Engineering an antibody Fv against a DUF1059 protein

The target is a DUF1059 domain-containing protein from Nitrososphaerota, with this sequence: MKYNIQKNITKSKLIKLKCSDYGFECGFSVEGDTEAVIEEFGAHTENEHGIDYSKEALMQFILRKTS

Its binding site spans helices and loops, combining acidic residues, several lysines and an aromatic patch bordered by an arginine.

The starting Fv is: VH: QVQLVQSGAEVKKPGASVKVSCKASGYTDDDDEWHWVRQAPGQGLEWMGRIYEYYGRTKYAPRLQDRVTMTRDTSTSTVYMELSSLRSEDTAVYYCAREDDFLHMYWGQGTTVTVSS VL: DVVMTQSPLSLPVTLGQPASISCKSSQSLEQPGLDDSFNWFQQRPGQSPRRLIYWGSTRSSGVPDRFSGSGSGTDFTLKISRVEAEDVGVYYCMQDLFTYQTFGQGTRLEIK

The two are predicted to dock like this:
Amino acid sequence: MKYNIQKNITKSKLIKLKCSDYGFECGFSVEGDTEAVIEEFGAHTENEHGIDYSKEALMQFILRKTS
Amino acid sequence: QVQLVQSGAEVKKPGASVKVSCKASGYTDDDDEWHWVRQAPGQGLEWMGRIYEYYGRTKYAPRLQDRVTMTRDTSTSTVYMELSSLRSEDTAVYYCAREDDFLHMYWGQGTTVTVSS
Amino acid sequence: DVVMTQSPLSLPVTLGQPASISCKSSQSLEQPGLDDSFNWFQQRPGQSPRRLIYWGSTRSSGVPDRFSGSGSGTDFTLKISRVEAEDVGVYYCMQDLFTYQTFGQGTRLEIK
Repeated sequence: MKYNIQKNITKSKLIKLKCSDYGFECGFSVEGDTEAVIEEFGAHTENEHGIDYSKEALMQFILRKTS
Repeated sequence: QVQLVQSGAEVKKPGASVKVSCKASGYTDDDDEWHWVRQAPGQGLEWMGRIYEYYGRTKYAPRLQDRVTMTRDTSTSTVYMELSSLRSEDTAVYYCAREDDFLHMYWGQGTTVTVSS
Repeated sequence: DVVMTQSPLSLPVTLGQPASISCKSSQSLEQPGLDDSFNWFQQRPGQSPRRLIYWGSTRSSGVPDRFSGSGSGTDFTLKISRVEAEDVGVYYCMQDLFTYQTFGQGTRLEIK
């Protein structure tokens, strides 16, 4: 398995997304590295809100939190 | 630099299957998302599906869901798209694409698949 | 499915003149506090597609500043301030808010 050094440095920061920040009346939140947040938040919005966000959209959510 | 190199052109009969490969070289990681997009002659672009390389998770366009399978081999940075029960309307150029974390998008050179009776 | 509808489908332009391409999505692509998940692609004759614009109006690296994207929600526009010969090709809009990404039908730009 080959890791991108720049990605590892960026991806080591903890990121928190709150479902309520994106227009849902929902108390769900997730905290973790980028990969964990994409998987868990994406699965939550699909299962609970019927919205299958692309990885590209989830990355924008994450990038706005880290800037 | 990342380069995506696809397998060569294929000629198939109706009812057969085709498997196209797409290999990344250069600086890559194993958790990027890969897409397959096809273009019939003289037509626009049609998204076929994506595979998340690390987990092997797939999602396919509803029109193709029963006939398309995408797989990967992380040790060689290669993804595959297999389309079964080929029809003449599946004649197209098939592209793979990959987006990195800096929103750079890379495309393969395309693979022509011709389905003729 | 999100349907992306482009106009015009064919766009003959005189060299050095501006060009404008419209795209409408069947659903809003807005999210609170974020840029729209909307893209423009260019495909030159015989080449693979390349992305020109992402997030509605952000130019991809290496894309000349004569290309600009604007719009929000359901209505988006690609403008070329001065068309050059190398701009010949087909332009596609695309939404990537949802996993099932969808392209517009394409706009063929040609020099008249």

Binder residues carry H: or L: for the heavy or light chain, and target residues have no prefix. Numbering is sequential along each chain. All structures and binding effects here are computed rather than measured, and may be mistaken. Each mutant is made from, and compared with, the best design so far, called the parent.

1. L:Asp35→Gly removes a CDR-L1 side chain that forms a salt bridge with Arg64, at a position whose backbone hydrogen-bonds to Gln60. The replacement is predicted to destabilize the complex greatly. No reliable binding mode emerges, perhaps because glycine both sacrifices the charge pair and loosens this version of the loop.

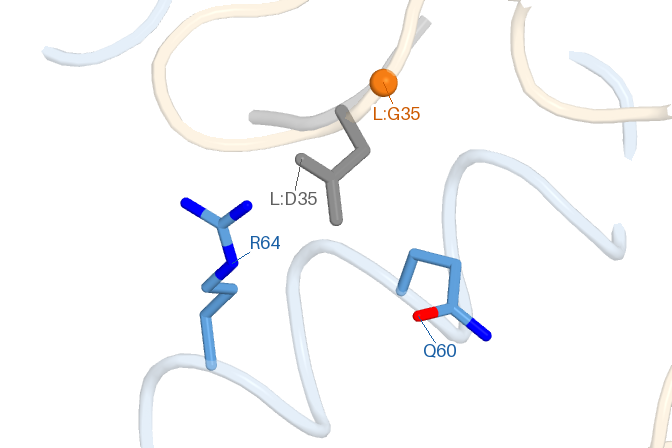
L:Asp35→Gly beside Gln60 and Arg64, with the old side chain gray, the new one orange and target residues blue. Here and below, any dashes link polar atoms that lie close in one sampled model; the description keeps to bonds found in a majority of the models.

2. L:Gln31→Trp enlarges a residue that hydrogen-bonds to Tyr53 and rests against Tyr53 and Phe61. This is expected to hurt badly, and the Fv cannot be placed with confidence. The indole may be too bulky to fit among these aromatic rings.

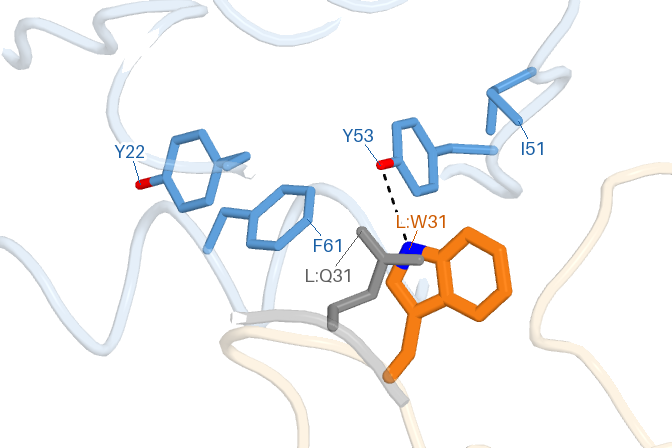
L:Gln31→Trp among Tyr22, Ile51, Tyr53 and Phe61.

3. H:Asp29→Glu/H:Asp30→Thr/L:Leu34→Tyr/L:Leu97→Ile alters both chains. H:Asp29 pairs with Lys7, H:Asp30 has no lasting contact, L:Leu34 lies against Tyr22, Gln60, Phe61 and Arg64, and L:Leu97 touches Tyr53 and Ser54. The modelled interface deteriorates sharply, leaving no dependable structure. Crowding by the new tyrosine is plausible, but the four effects cannot be separated.

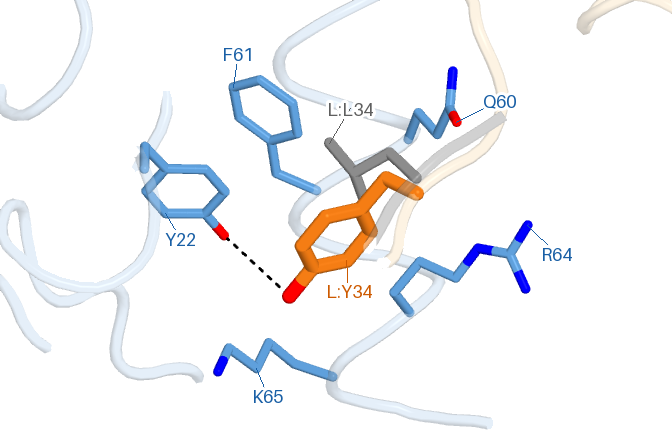
L:Leu34→Tyr with Tyr22, Gln60, Phe61 and Arg64.

4. L:Leu34→Glu/L:Ser37→Asp/L:Asp96→Met/L:Phe98→Ser changes the same CDR-L1 leucine and three other residues. L:Ser37 grazes Ala57 and Gln60, L:Asp96 bonds through its backbone to Ser54, and L:Phe98 covers Ile51. The combination is predicted to be very harmful. Its contacts are uncertain, though exchanging two hydrophobic side chains for polar ones probably costs packing.

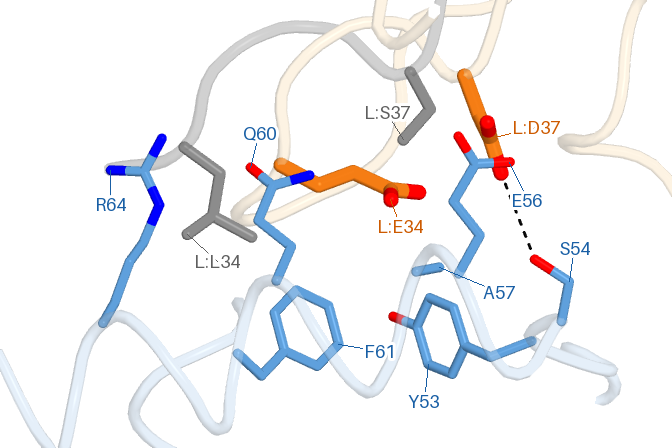
L:Leu34→Glu/L:Ser37→Asp near Ala57, Gln60, Phe61 and Arg64.

5. L:Gln31→Gly deletes the side chain that meets Tyr53 and Phe61. It is expected to hurt, although less than tryptophan does. No trustworthy arrangement is found; glycine presumably gives up packing and a hydrogen bond while adding flexibility.

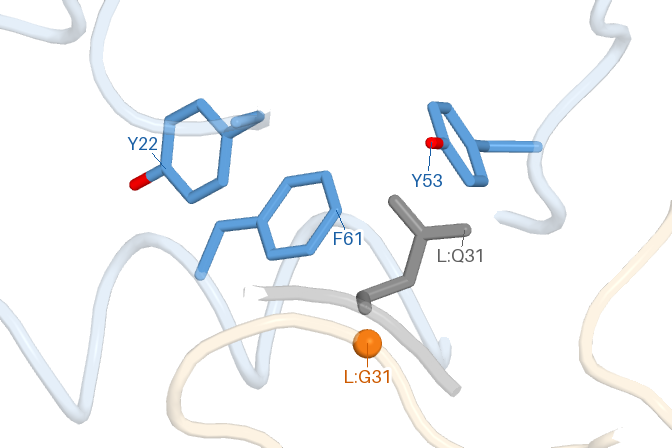
L:Gln31→Gly beside Tyr22, Tyr53 and Phe61.

6. L:Leu97→Glu puts an acid where CDR-L3 leans on Tyr53 and makes a main-chain hydrogen bond with Ser54. Strong destabilization is predicted, with no well-defined complex. A likely cause is the cost of stripping water from a carboxylate at a hydrophobic contact.

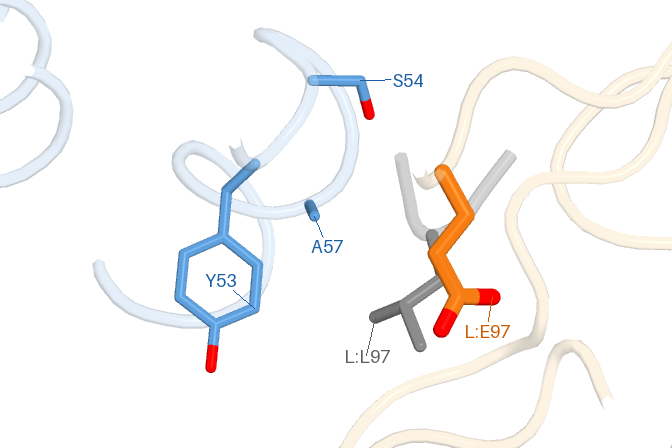
L:Leu97→Glu with Tyr53, Ser54 and Ala57.

7. H:Asp29→Ser/L:Gln31→Pro/L:Asp35→Gly/L:Asp96→Ser replaces partners of Lys7, Tyr53 and Arg64, plus an aspartate close to the like-charged Glu56. The set is predicted to be harmless but no real gain, so the parent stays. L:Ser96 hydrogen-bonds to Glu56, L:Gly35 keeps the backbone bond to Gln60, and L:Ser37 gains a bond to Gln60, while H:Ser29 and L:Pro31 only brush the target. Since L:Asp35→Gly fares badly alone, its companions apparently compensate, possibly by easing repulsion at Glu56 or stiffening CDR-L1.

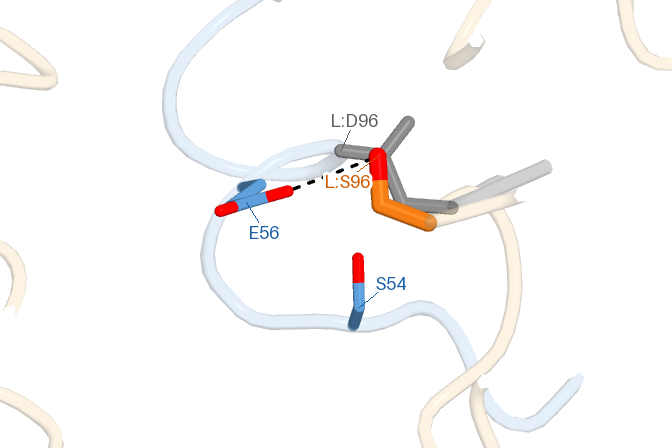
L:Asp96→Ser beside Ser54 and Glu56.

8. H:Lys59→His changes a CDR-H2 lysine that forms salt bridges with Glu46 and Asp52. The modelled interface deteriorates severely, and the binding geometry becomes uncertain. Histidine, shorter and mostly uncharged, probably cannot serve both acids.

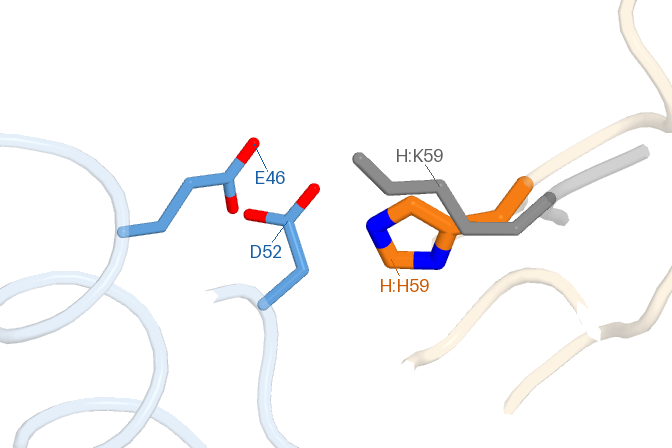
H:Lys59→His with Glu46 and Asp52.

9. L:Asp96→Tyr replaces the acid that sits near Glu56 and bonds through its backbone to Ser54. This is predicted to be highly harmful, and no credible placement results. Given that serine is accommodated in mutant 7, the problem seems more likely to be bulk than lost charge.

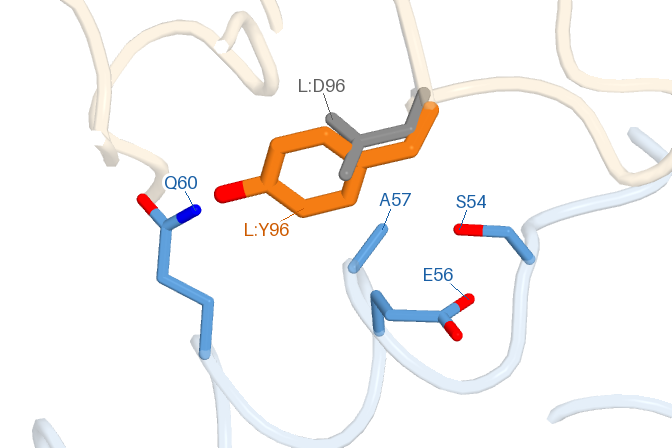
L:Asp96→Tyr near Ser54, Glu56, Ala57 and Gln60.

10. H:Glu33→Asp shortens a CDR-H1 acid lying against Lys55 and near Glu56. The replacement is expected to help, and this mutant becomes the parent. H:Asp33 forms a salt bridge with Lys55, H:Arg50 pairs with Glu56 and H:Tyr55 meets Glu35, although H:Asp31 and H:Asp101 lose bridges to Lys7 and Lys11, respectively. The shorter side chain may position its charge better between oppositely charged neighbours.

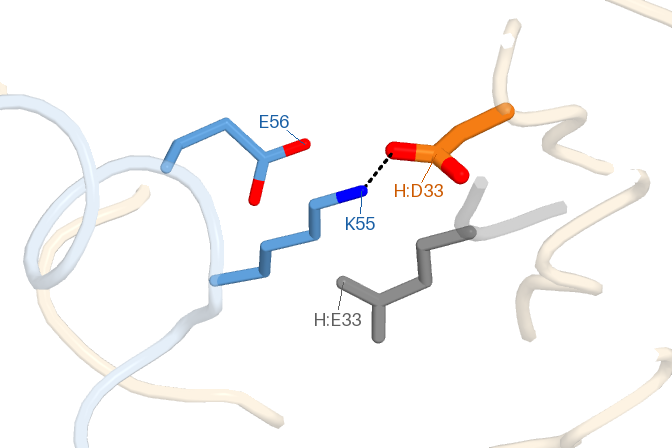
H:Glu33→Asp beside Lys55 and Glu56.

11. H:Tyr55→Ile/H:Asp101→Thr/L:Pro32→Ala/L:Thr99→His changes residues touching Glu35, Asn4 and Tyr22, along with a threonine hydrogen-bonded to Asp52 and to the backbone of Asp52 and Tyr53. Together they are predicted to destabilize the complex markedly. L:His99 holds Asp52 but loses the bond to Tyr53, and H:Ile55 leaves Glu35. H:Thr101 meets Met59, while L:Ala32 still touches Tyr22. The thinner hydrogen-bond network may contribute, though no replacement is isolated.

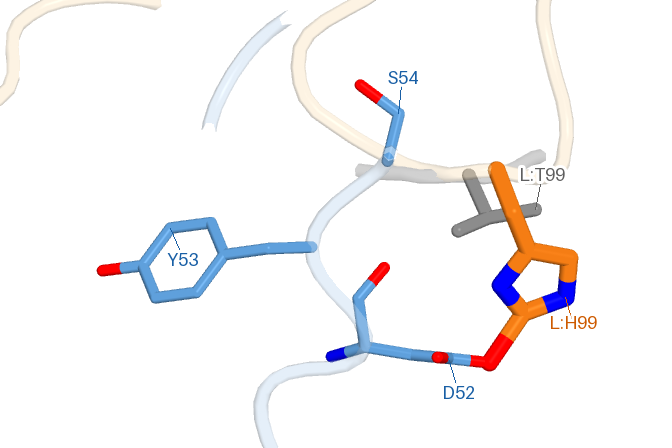
L:Thr99→His with Asp52, Tyr53 and Ser54.

12. L:Thr99→Arg alters only that threonine, the partner of Asp52 and Tyr53. It is expected to hurt greatly. Arginine gains salt bridges with Glu46 and Asp52 and keeps the main-chain pairing, but the hydroxyl's bonds to the target backbone disappear, and L:Gln31 leaves Phe61. A small, precisely fitted polar group appears to matter more here than added charge pairs.

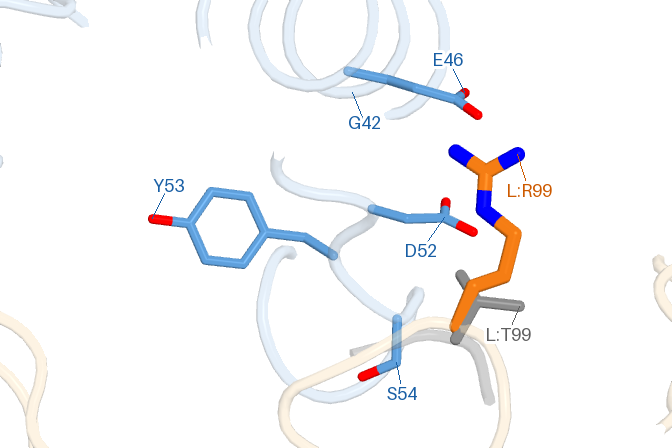
L:Thr99→Arg near Glu46, Asp52 and Tyr53.

13. L:Ser37→Pro replaces a residue in marginal contact with Ala57 and Gln60. The modelled interface improves, and the proline is carried forward. It makes no persistent contact itself, but L:Leu34 now rests on Ala57, while L:Leu97 loses a bond to Ser54. Proline may act indirectly, restricting CDR-L1 to a suitable shape.

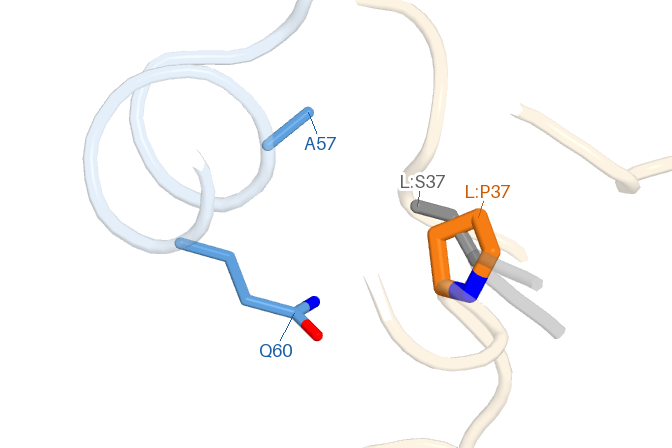
L:Ser37→Pro beside Ala57 and Gln60.

14. H:Asp31→Gln/H:Asp33→Glu/H:Arg50→Asn/H:Asp101→Val changes four charged residues. In this parent, H:Asp31 pairs with Lys7 and Lys11, H:Asp33 with Lys55, H:Arg50 with Glu56, and H:Asp101 with Lys7. The set is predicted to be very harmful. H:Gln31 hydrogen-bonds to Glu35, but none of the new residues forms a salt bridge, a collective loss that probably explains the result.

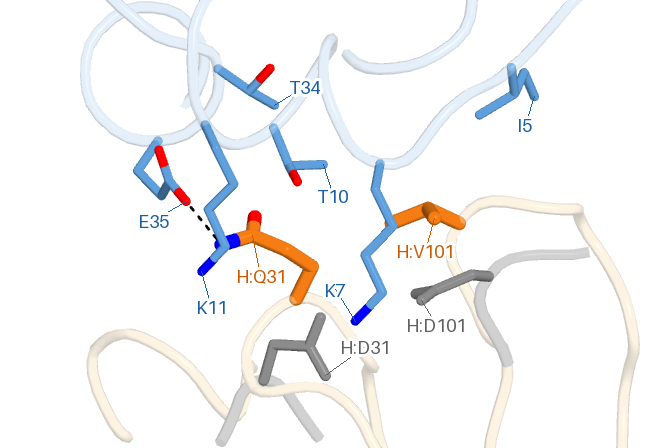
H:Asp31→Gln/H:Asp101→Val with Lys7, Thr10, Lys11 and Glu35.

15. H:Tyr52→Gln/L:Gly33→Phe/L:Leu34→Gln/L:Asp35→His alters a tyrosine lying on Lys55 and a stretch of CDR-L1. There, L:Gly33 skims the aromatic patch, L:Leu34 contacts Ala57, Gln60 and Phe61, and L:Asp35 holds Gln60 and Arg64. Substantial destabilization is predicted. The Fv shifts, with L:Phe33 and L:Gln34 settling against Arg64, while H:Gln52 and L:His35 scarcely reach the target. Losing the leucine's packing together with the Arg64 salt bridge may be responsible.

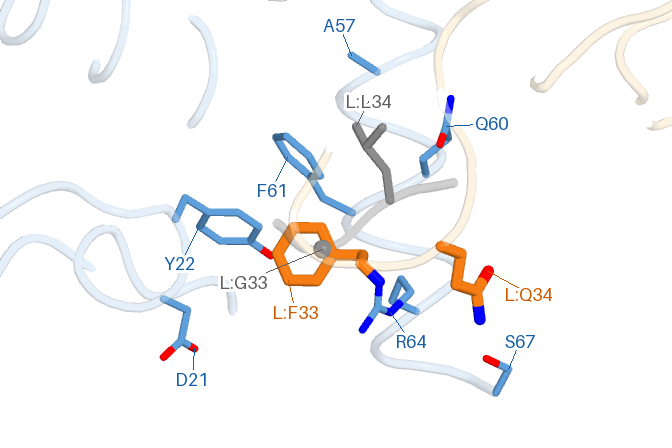
L:Gly33→Phe/L:Leu34→Gln near Tyr22, Ala57, Gln60, Phe61 and Arg64.

16. H:Tyr52→Arg/H:Tyr54→Lys/H:Asp101→Leu/L:Pro32→Ile replaces residues contacting Lys55, Glu35, Lys7 and Tyr22, respectively. The combination is predicted to stabilize the complex, and all four enter the parent. H:Arg52 bridges to Glu39 while still touching Lys55, H:Lys54 pairs with Glu35, H:Leu101 lies along Lys11, and L:Ile32 stays on Tyr22. H:Asp29 and H:Asp32 gain bridges to Lys11 and Lys55, respectively, while H:Arg50 releases Glu56. Better charge matching by CDR-H2 is a reasonable explanation, but no single replacement can take the credit.

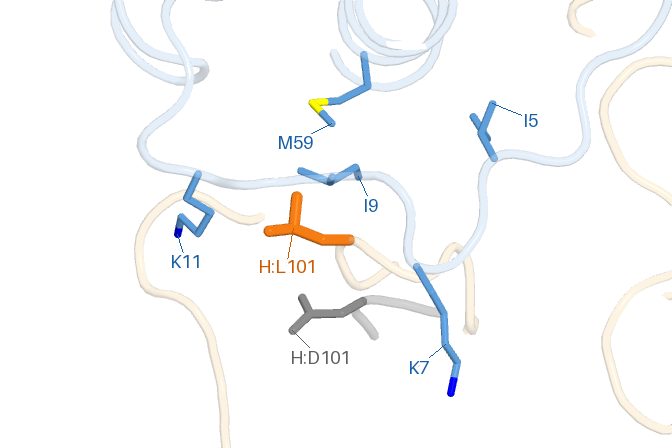
H:Asp101→Leu among Ile5, Lys7, Ile9, Lys11 and Met59.

17. H:Leu103→Gly removes a CDR-H3 side chain that hardly reaches Ile5. The modelled interface deteriorates greatly. The Fv moves, H:Gly103 grazes Glu56, and charge pairs rearrange, with H:Asp29 and H:Asp32 losing their new bridges. The leucine's target contacts do not explain this; it may instead support the loop or the pairing of the two chains.

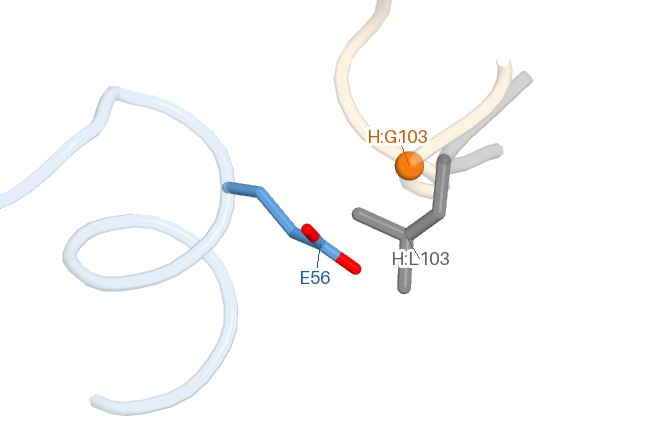
H:Leu103→Gly near Glu56, with the parent overlaid on the mutant's pose.

18. L:Gly33→Glu adds a side chain where the backbone hydrogen-bonds to Arg64. This is expected to hurt considerably. Glutamate keeps that bond, pairs with Arg64 and touches Tyr22, yet the H:Asp29 and H:Asp32 bridges vanish, as does a bond from L:Thr99 to the Asp52 backbone. Accommodating a side chain here may disturb the fit elsewhere.

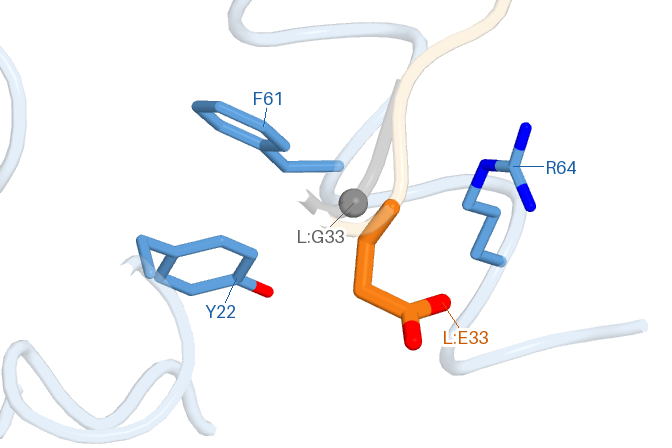
L:Gly33→Glu with Tyr22, Phe61 and Arg64.

The best design overall is mutant 16: VH: QVQLVQSGAEVKKPGASVKVSCKASGYTDDDDDWHWVRQAPGQGLEWMGRIREKYGRTKYAPRLQDRVTMTRDTSTSTVYMELSSLRSEDTAVYYCAREDLFLHMYWGQGTTVTVSS VL: DVVMTQSPLSLPVTLGQPASISCKSSQSLEQIGLDDPFNWFQQRPGQSPRRLIYWGSTRSSGVPDRFSGSGSGTDFTLKISRVEAEDVGVYYCMQDLFTYQTFGQGTRLEIK

It carries H:Glu33→Asp/H:Tyr52→Arg/H:Tyr54→Lys/H:Asp101→Leu/L:Pro32→Ile/L:Ser37→Pro. Its interface is confidently modelled and predicted to be much better than that of the starting Fv.

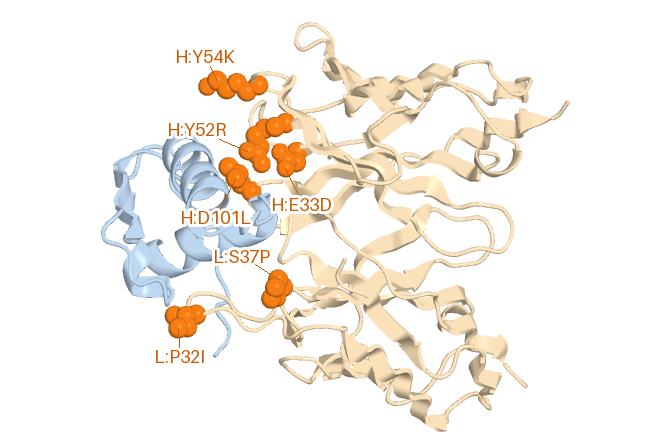
The final complex, with the target pale blue, the binder pale orange and side chains that differ from the start as orange spheres.

For this target, the predictions favor a heavy chain that matches charge locally. Aspartates at H:29, H:31 and H:32 face Lys11 and Lys55, with aspartate preferred over glutamate at H:33. Long basic side chains at H:52, H:54, H:57 and H:59 meet the acidic surface of Glu35, Glu39, Glu46 and Asp52.

In the light chain, they favor close fit: glutamine at L:31 against Tyr53 and Phe61, and hydrophobic residues at L:32, L:34, L:97 and L:98 over Tyr22, Phe61, Tyr53 and Ile51. Aspartate at L:35 suits Arg64, and threonine at L:99 suits the backbone of Asp52 and Tyr53. Glycine at L:33, proline at L:37 and leucine at H:103 are also preferred, probably for loop shape.

The predictions argue against large aromatics at L:31 or L:96, an acid at L:97, and lone glycine replacements at L:31, L:35 or H:103. They also disfavor adding a salt bridge at the expense of established hydrogen bonds, as happens with arginine at L:99 and glutamate at L:33.